# Side-chain replacements in a minibinder against a DUF2283 domain-containing protein

The target was a DUF2283 domain-containing protein.

Target sequence: MEKKSFKVSYDSDEDIISLHSEGAKSKFSFDLELPKGDVVIDYGFDGSVVGLEFFNASNYFPFLKKVKNSTKLNGRFSVQYGRNWAQISFTISAPGIPNQVNNSIISPYNKRMILSH

Starting binder sequence: RRRRAERVERYRRRHGRDVPIIRFSLASLSPEKRERVRRRLRRLGIPDPDELVRILANMVLVQ

Predicted complex (target, then binder):
């Protein structure tokens, strides 16, 4: 049985949330300088997206302002790959908080860039 | 000096994610590229497409 497991961590002091596919090793990253904060996308050795990291995370996910350091977060993502982009659909939730975040982000994706770095 | 870039690099090094980083920053986009990307985002149903248009146009230019 092949299921992806994800590790989600929120650093409330730095306001950074990370979602990473467990067991996947990152080869390089894209840092997208967006108005709300940097979004870092990790790519593995097979060219797949293996991680997401949001800087200034509460700008993206306001519910994080209510999250205590002891709160265990859950999350996952899936990716649709296009010719020049990767659409990353993700969810983030916390036990006891009724609203689950479901959203997506577009990463630069180019086979040539991934291979030539 | 790039304070955002330094923060990202420092945090990731501290957490064992010290891999090469390719940085994409917002730049002026041609109207033609902006509209082409906007149409694609609309078909995909992506929320807040205006924020993403700049990223995709820069990605095409890197090609």
């Amino acid at each position: 049985m092949e299921k992806k497991s994800f590790k989600v961590s929120y650093d409330s002091d730095e306001d950074i949330i990370s979602l990473h596919s467990e067991g996947a090793k990152s080869k390089f990253s894209f840092d997208l300088e967006l108005p709300k904060g940097d979004v870092v996308i990790d790519y593995g050795f097979d060219g797949s997206v293996v991680g997401l990291e949001f800087f200034n995370a509460s700008n993206y996910f306001p519910f994080l302002k209510k999250v205590k350091n002891s709160t265990k977060l859950n999350g996952r993502f899936s990716v649709q790959y296009g010719r020049n982009w990767a659409q990353i659909s993700f969810t983030i939730s916390a036990p006891g908080i009724p609203n689950q975040v479901n959203n997506s982000i577009i990463s630069p994706y180019n086979k040539r860039m991934i291979l030539s770095h | 000096r790039r304070r955002r870039a330094e923060r990202v690099e420092r945090y990731r090094r501290r957490h064992g994610r010290d891999v090469p980083i390719i940085r994409f920053s917002l730049a002026s986009l041609s109207p033609e590229k902006r509209e082409r990307v906007r149409r694609r985002l609309r078909r995909l149903g992506i929320p807040d497409p205006d924020e993403l248009v700049r990223i995709l146009a820069n990605m095409v230019l890197v090609q």

All structures were predicted, and every binding outcome was computed from their interfaces rather than measured.

## 1. F24N, R40A and L41M

The mutant carrying F24N, R40A and L41M underperformed the starting design in silico. Binder F24, on the strand that paired with the target, had packed against target F30, L32 and P108. Asparagine kept backbone hydrogen bonds but packed only on L32, probably being too small and polar for this hydrophobic patch. Binder positions 40 and 41 made no steady contact before or after.

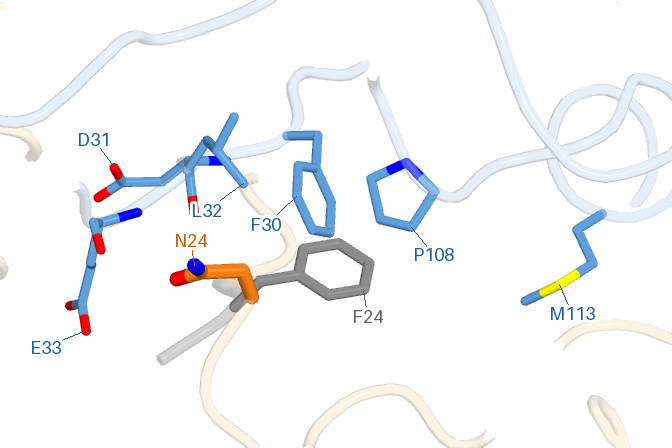
F24N beside target F30, L32 and P108, with the old side chain gray, the new one orange and target residues blue. Only one of the repeated predictions is pictured each time, with dashes for its possible hydrogen bonds; the description keeps to bonds found in a majority of the models.

## 2. R40L and E51L

Together, R40L and E51L were predicted to be neutral. Neither binder position engaged the target steadily, whether charged or hydrophobic, which may explain the tolerance. The starting sequence remained the working design.

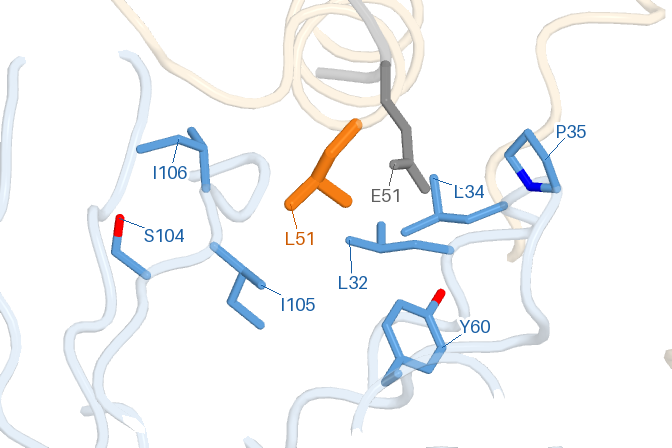
E51L with target L32, L34, I105 and I106.

## 3. V8Y, R23K and L44A

With V8Y, R23K and L44A, the mutant scored far below the working design, and its placement on the target could not be predicted reliably. Binder V8 had rested against target D31, D38 and F55, while R23 formed a salt bridge to target D31; L44 had no steady partner. Tyrosine may have crowded the valine's site, but no new contacts were available to test this.

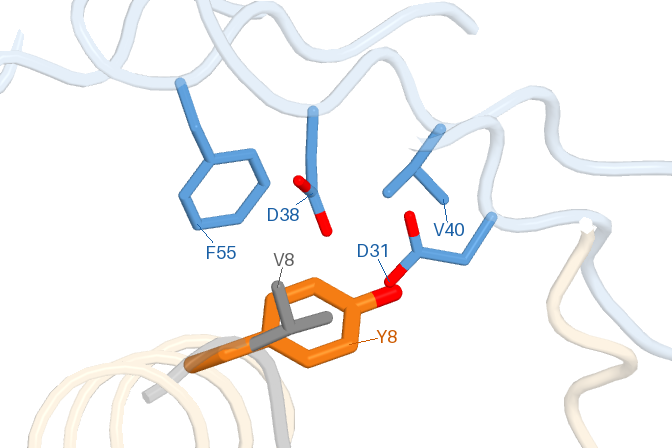
V8Y with target D31, D38, V40 and F55.

## 4. R4N, R7N and I46L

Introducing R4N, R7N and I46L made the modelled interaction much weaker, leaving no trustworthy bound arrangement. In the binder's first helix, R4 had formed a salt bridge with target D38, and R7 with target E14. Short, neutral asparagines plausibly lacked the reach and charge for this acidic surface. Binder I46 had made no steady contact.

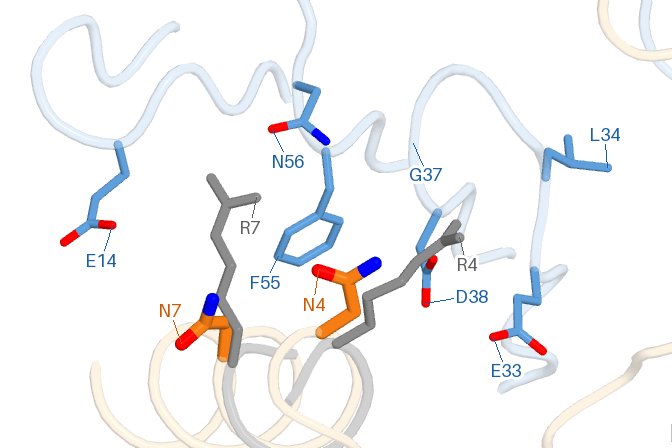
R7N and R4N with target E14, E33, D38, F55 and N56.

## 5. I21K, I22Y and F24Y

The strand replacements I21K, I22Y and F24Y were predicted to be deleterious. Binder K21 gained a salt bridge to target D31, and Y22 a hydrogen bond to target H117. However, the binder shifted, and Y24 lacked the phenylalanine's packing on target F30. Both mutants at position 24 had lost that contact, suggesting that the pocket preferred a wholly nonpolar ring.

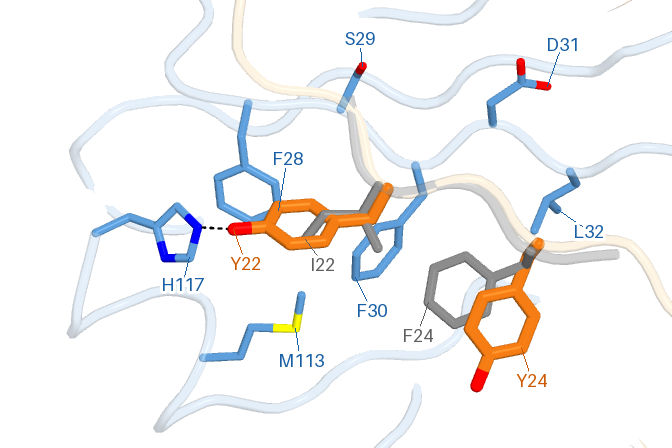
F24Y and I22Y with target F28, F30, L32 and H117.

## 6. E51Q and L52F

The pair E51Q and L52F scored level with the working design. Both positions, in the binder's third helix, acquired contacts: Q51 with target I105, and F52 with target W85 and I106. Binder R7 meanwhile lost its salt bridge to target E14. The added packing brought no net predicted gain and was not carried forward.

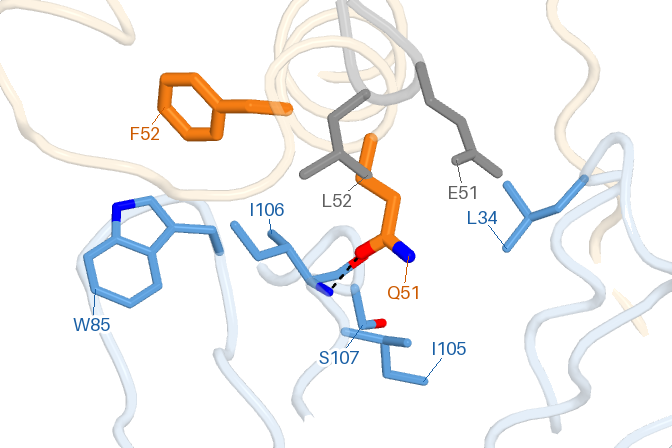
L52F and E51Q with target W85, I105 and I106, the old binder overlaid on the new pose.

## 7. I21L, M59F and V62G

Combining I21L, M59F and V62G left the modelled interaction essentially unchanged. Binder L21 lay more closely against target S29 and D31 than isoleucine had. In the third helix, F59 gave up target W85, kept P108 and reached Y109, N110 and M113, while position 62 stayed out of contact. Losses elsewhere, including binder L26 against target P35, may have offset the ring's broader packing.

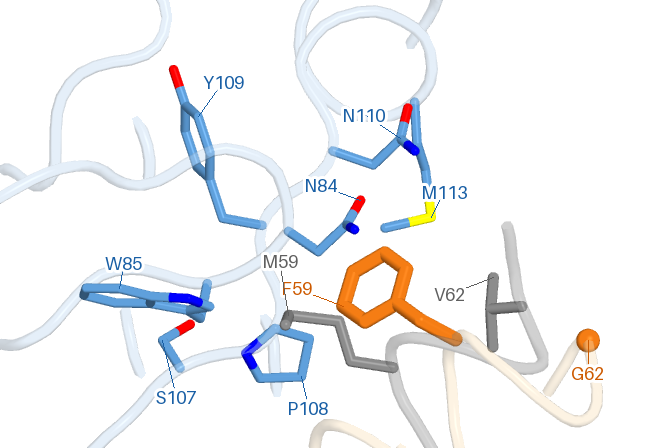
M59F and V62G with target W85, P108, Y109 and M113.

## 8. L52I, I55R and M59I

The mutant with L52I, I55R and M59I outperformed the working design in silico and took its place. The binder repositioned, bringing the previously unengaged position 52 against target N84, W85 and P108. Binder residue 55 moved from target P108 to W85 and I106, and residue 59 from target W85 and P108 to I105 and I106.

The isoleucines and the arginine's aliphatic stem plausibly suited this largely hydrophobic face. Binder L26 and A27 also gained backbone hydrogen bonds to target E33, so the benefit may have come from the new seating as a whole.

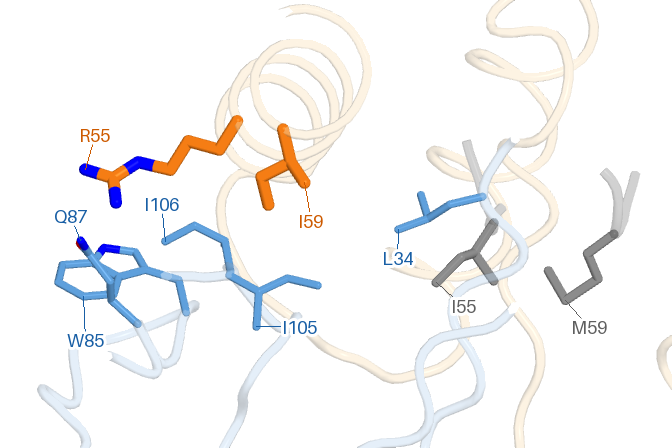
M59I and I55R with target W85, I105 and I106, the old binder overlaid on the new pose.

## 9. R14H, S25K and I46D

Adding R14H, S25K and I46D weakened the modelled interaction. Binder H14 lost the arginine's salt bridge to target E14, and K25 only grazed target E33, to which serine had hydrogen-bonded. Loop residue D46 formed a hydrogen bond to target N84 but abandoned the isoleucine's packing on P108 and Y109, nonpolar surfaces probably ill suited to a carboxylate. Any of these losses could have contributed.

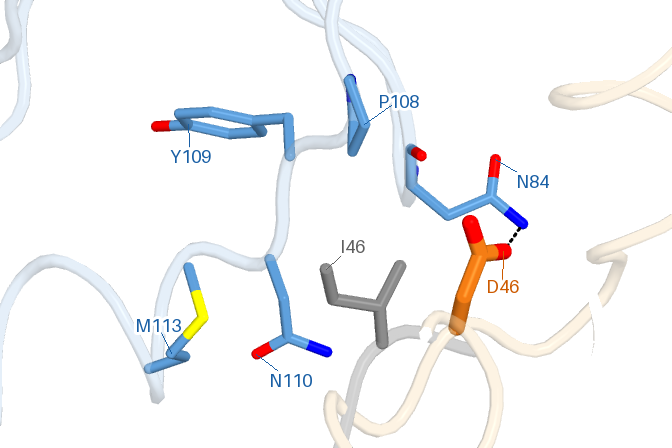
I46D with target N84, P108 and Y109.

## 10. R4H, R17T and I52W

As a set, R4H, R17T and I52W were predicted to be strongly deleterious. Binder H4 retained only a hydrogen bond to target D38, where arginine had made salt bridges to E33 and D38, and T17 no longer reached target H20. The bulky W52 packed on target W85, S107 and P108 and bonded to the S107 backbone, but evidently did not compensate. Binder Y11 also lost its contacts with target D11 and E14.

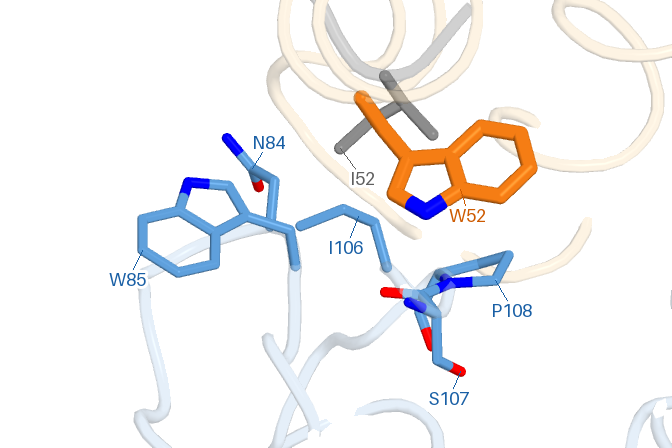
I52W with target N84, W85, S107 and P108.

## 11. R17K and I59T

The replacements R17K and I59T scored about the same as the working design and were not retained. Binder K17 exchanged contact with target H20 for a hydrogen bond to S18 and a salt bridge to E53, suggesting that another long cation could serve in this loop. The smaller T59 kept target I105 but released I106.

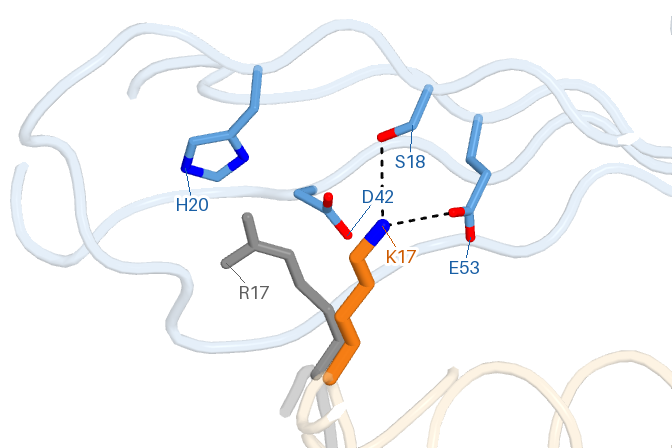
R17K with target S18, H20, D42 and E53.

## 12. A27R, L44V and V62S

With A27R, L44V and V62S, the modelled interaction became much stronger, and this mutant became the working design. The contacts did not explain the gain. Binder R27 kept the alanine's backbone bonding to target E33, V44 touched target M113 less than leucine had, and S62 remained unengaged. A positive charge near the acidic target strand may have helped, but this was not tested alone.

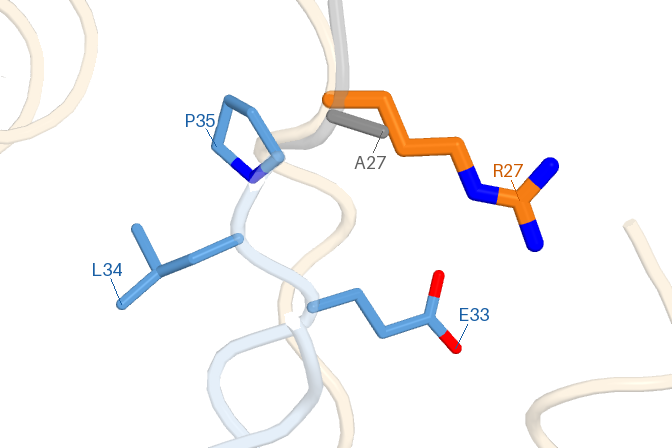
A27R with target E33, L34 and P35.

## 13. I52M, R55A and L56I

The mutant bearing I52M, R55A and L56I scored below the working design. Binder M52 kept target P108 but traded N84 for F30 and Y109. Alanine at 55 lost the arginine's packing on target W85 and I106, and I56 lost the leucine's faint contacts. The third helix thus seemed less well anchored, although the replacements' effects could not be separated.

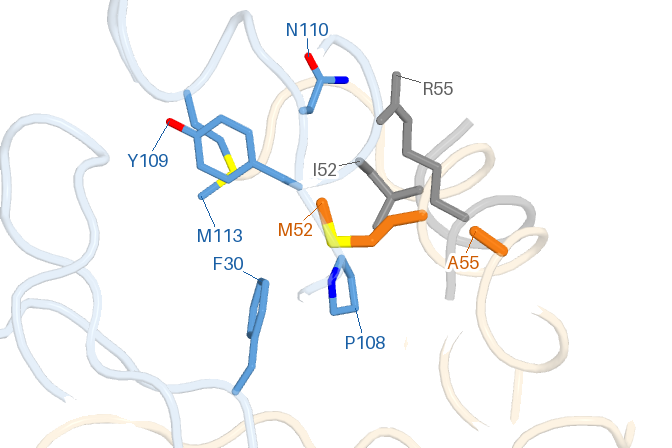
I52M and R55A with target F30, P108 and Y109, the old binder overlaid on the new pose.

## 14. I46Y and I52Q

Pairing I46Y with I52Q produced a mutant that underperformed by a wide margin in silico. Binder Y46 left target P108 and hydrogen-bonded to the N84 backbone, while Q52 kept P108 but lost N84. The backbones of binder P47 and D48 also lost their hydrogen bonds to target N84. A larger ring and a polar amide may have fitted this junction less well than the isoleucines.

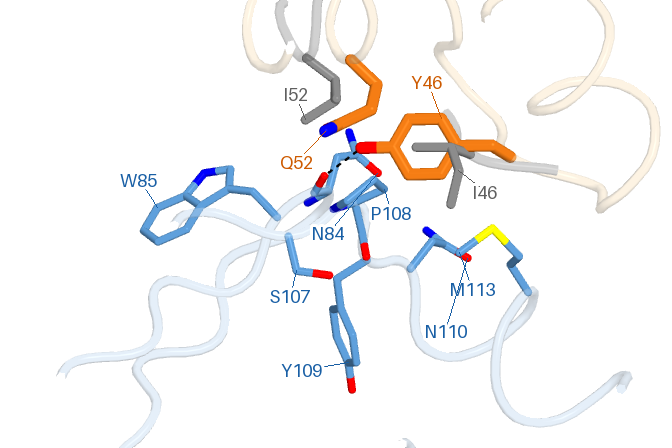
I46Y and I52Q with target N84, P108, Y109 and M113.

## 15. R7M, I21F and L56Y

The combination of R7M, I21F and L56Y scored far below the working design. Binder M7 lost the arginine's hydrogen bonds to target N56 and the E14 backbone, along with its packing on F55. Binder F21 added contact with target S29, and Y56 packed on target L32 and I106 and bonded to the I106 backbone. These gains suggested that losing R7 was the likelier liability, consistent with the earlier mutant containing R7N.

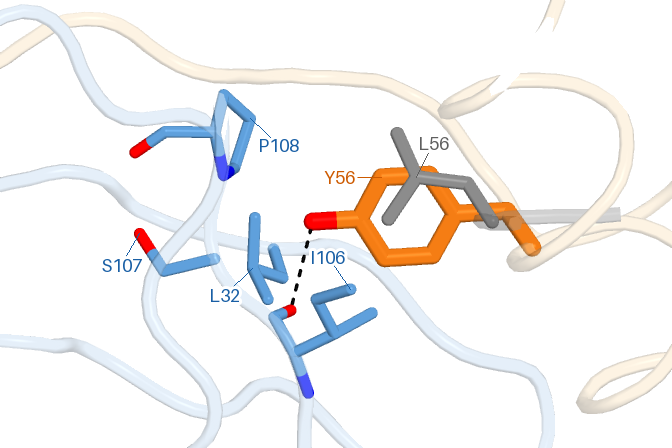
L56Y with target L32, I106, S107 and P108.

## 16. R40Q and N58E

The replacements R40Q and N58E were predicted to be beneficial and entered the working design. Neither position contacted the target steadily before or after, so any effect was presumably indirect. In the third helix, binder E51 gained packing on target W85 and I52 on target S107, while R55 left target W85 and hydrogen-bonded to Q87.

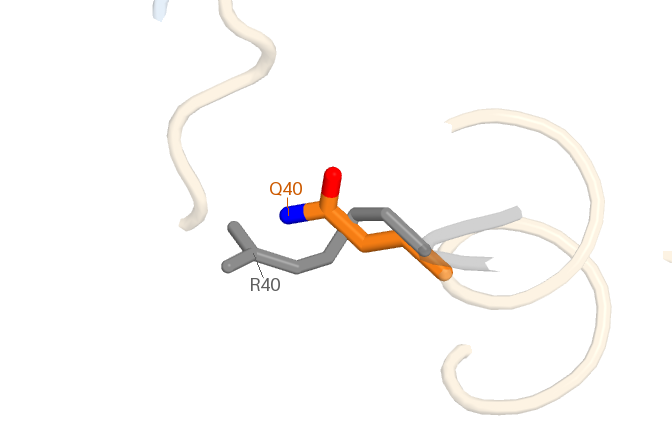
R40Q, with no target residue near enough to be drawn.

## 17. R27K, L41Y and Q63R

When R27K, L41Y and Q63R were introduced, the modelled interaction weakened sharply. The binder shifted, and all the replaced positions disengaged: 27 from the target E33 backbone, 41 from target P108, and 63 from target P35 and K36. Binder L26 also lost target L32, E33 and L34. Repulsion between binder R63 and target K36, or crowding by Y41, could have prompted the movement.

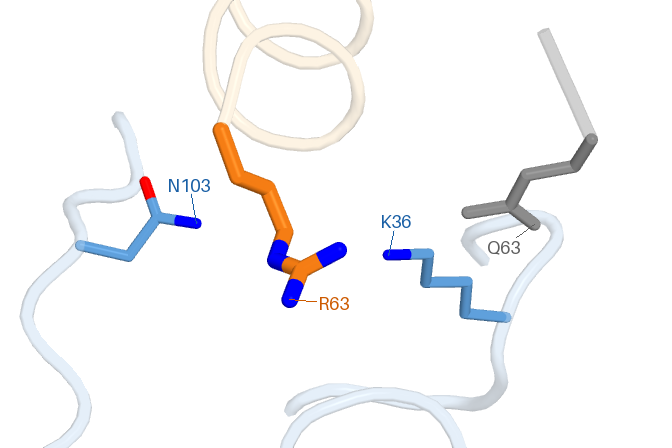
Q63R with target K36 and N103, the old binder overlaid on the new pose.

## 18. V19T, V44K and I52A

The mutant with V19T, V44K and I52A greatly underperformed the working design in silico. Binder T19 preserved packing on target S26, K27 and F28 and added a hydrogen bond to S29, while K44 lost the valine's marginal contacts. Alanine at 52 was probably too short to reach target I106, S107 and P108, as isoleucine had. Binder L26 again came away from the target.

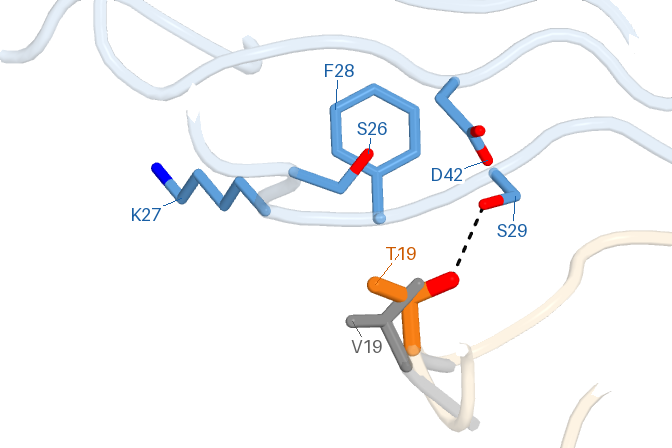
V19T with target S26, K27, F28 and S29.

## 19. The final design and the target's preferences

The best design was mutant 16, which accumulated A27R, R40Q, L44V, L52I, I55R, N58E, M59I and V62S. It scored far above the starting design, with a confidently predicted interface.

Final binder sequence: RRRRAERVERYRRRHGRDVPIIRFSLRSLSPEKRERVRRQLRRVGIPDPDEIVRRLAEIVLSQ

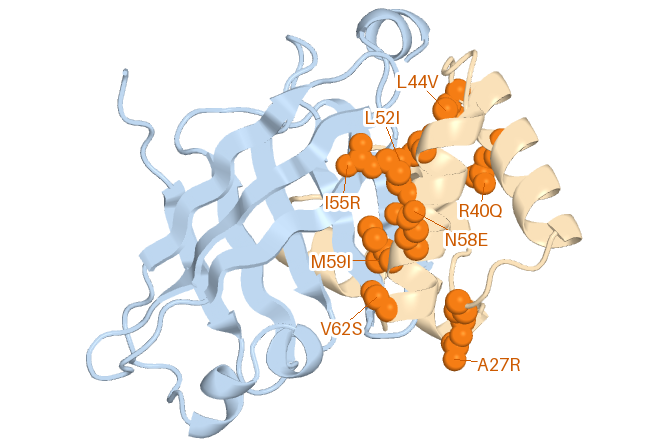
The final complex, with the target pale blue, the binder pale orange and side chains differing from the start as orange spheres.

The predictions favored a first helix with arginines at binder positions 4, 7 and 14, facing target D38, N56 and E14. Binder R12, paired with target D42 and E53, and Y11, packed on target I16 and F55, also carried this region but were never replaced. Binder position 8 was best left small, and position 17 appeared to accept arginine or lysine.

Centrally, the models favored backbone pairing of binder residues 20 to 27 with target S29, D31 and E33, with phenylalanine at 24 against target F30, L32 and P108. On the hydrophobic face around target W85, I105, I106 and P108, they favored medium-sized aliphatic side chains at binder positions 41, 46, 52 and 59, and arginine at 55. Position 59 was fairly tolerant, whereas every mutant that removed I52 scored lower. Glutamine at binder position 63 suited target P35 and K36.

Because replacements came in groups, these preferences remain inferences. The predictions argued against removing the first helix's arginines, adding polarity at 24 or 46, making 52 tiny, polar or very bulky, and accepting new contacts at the expense of established ones.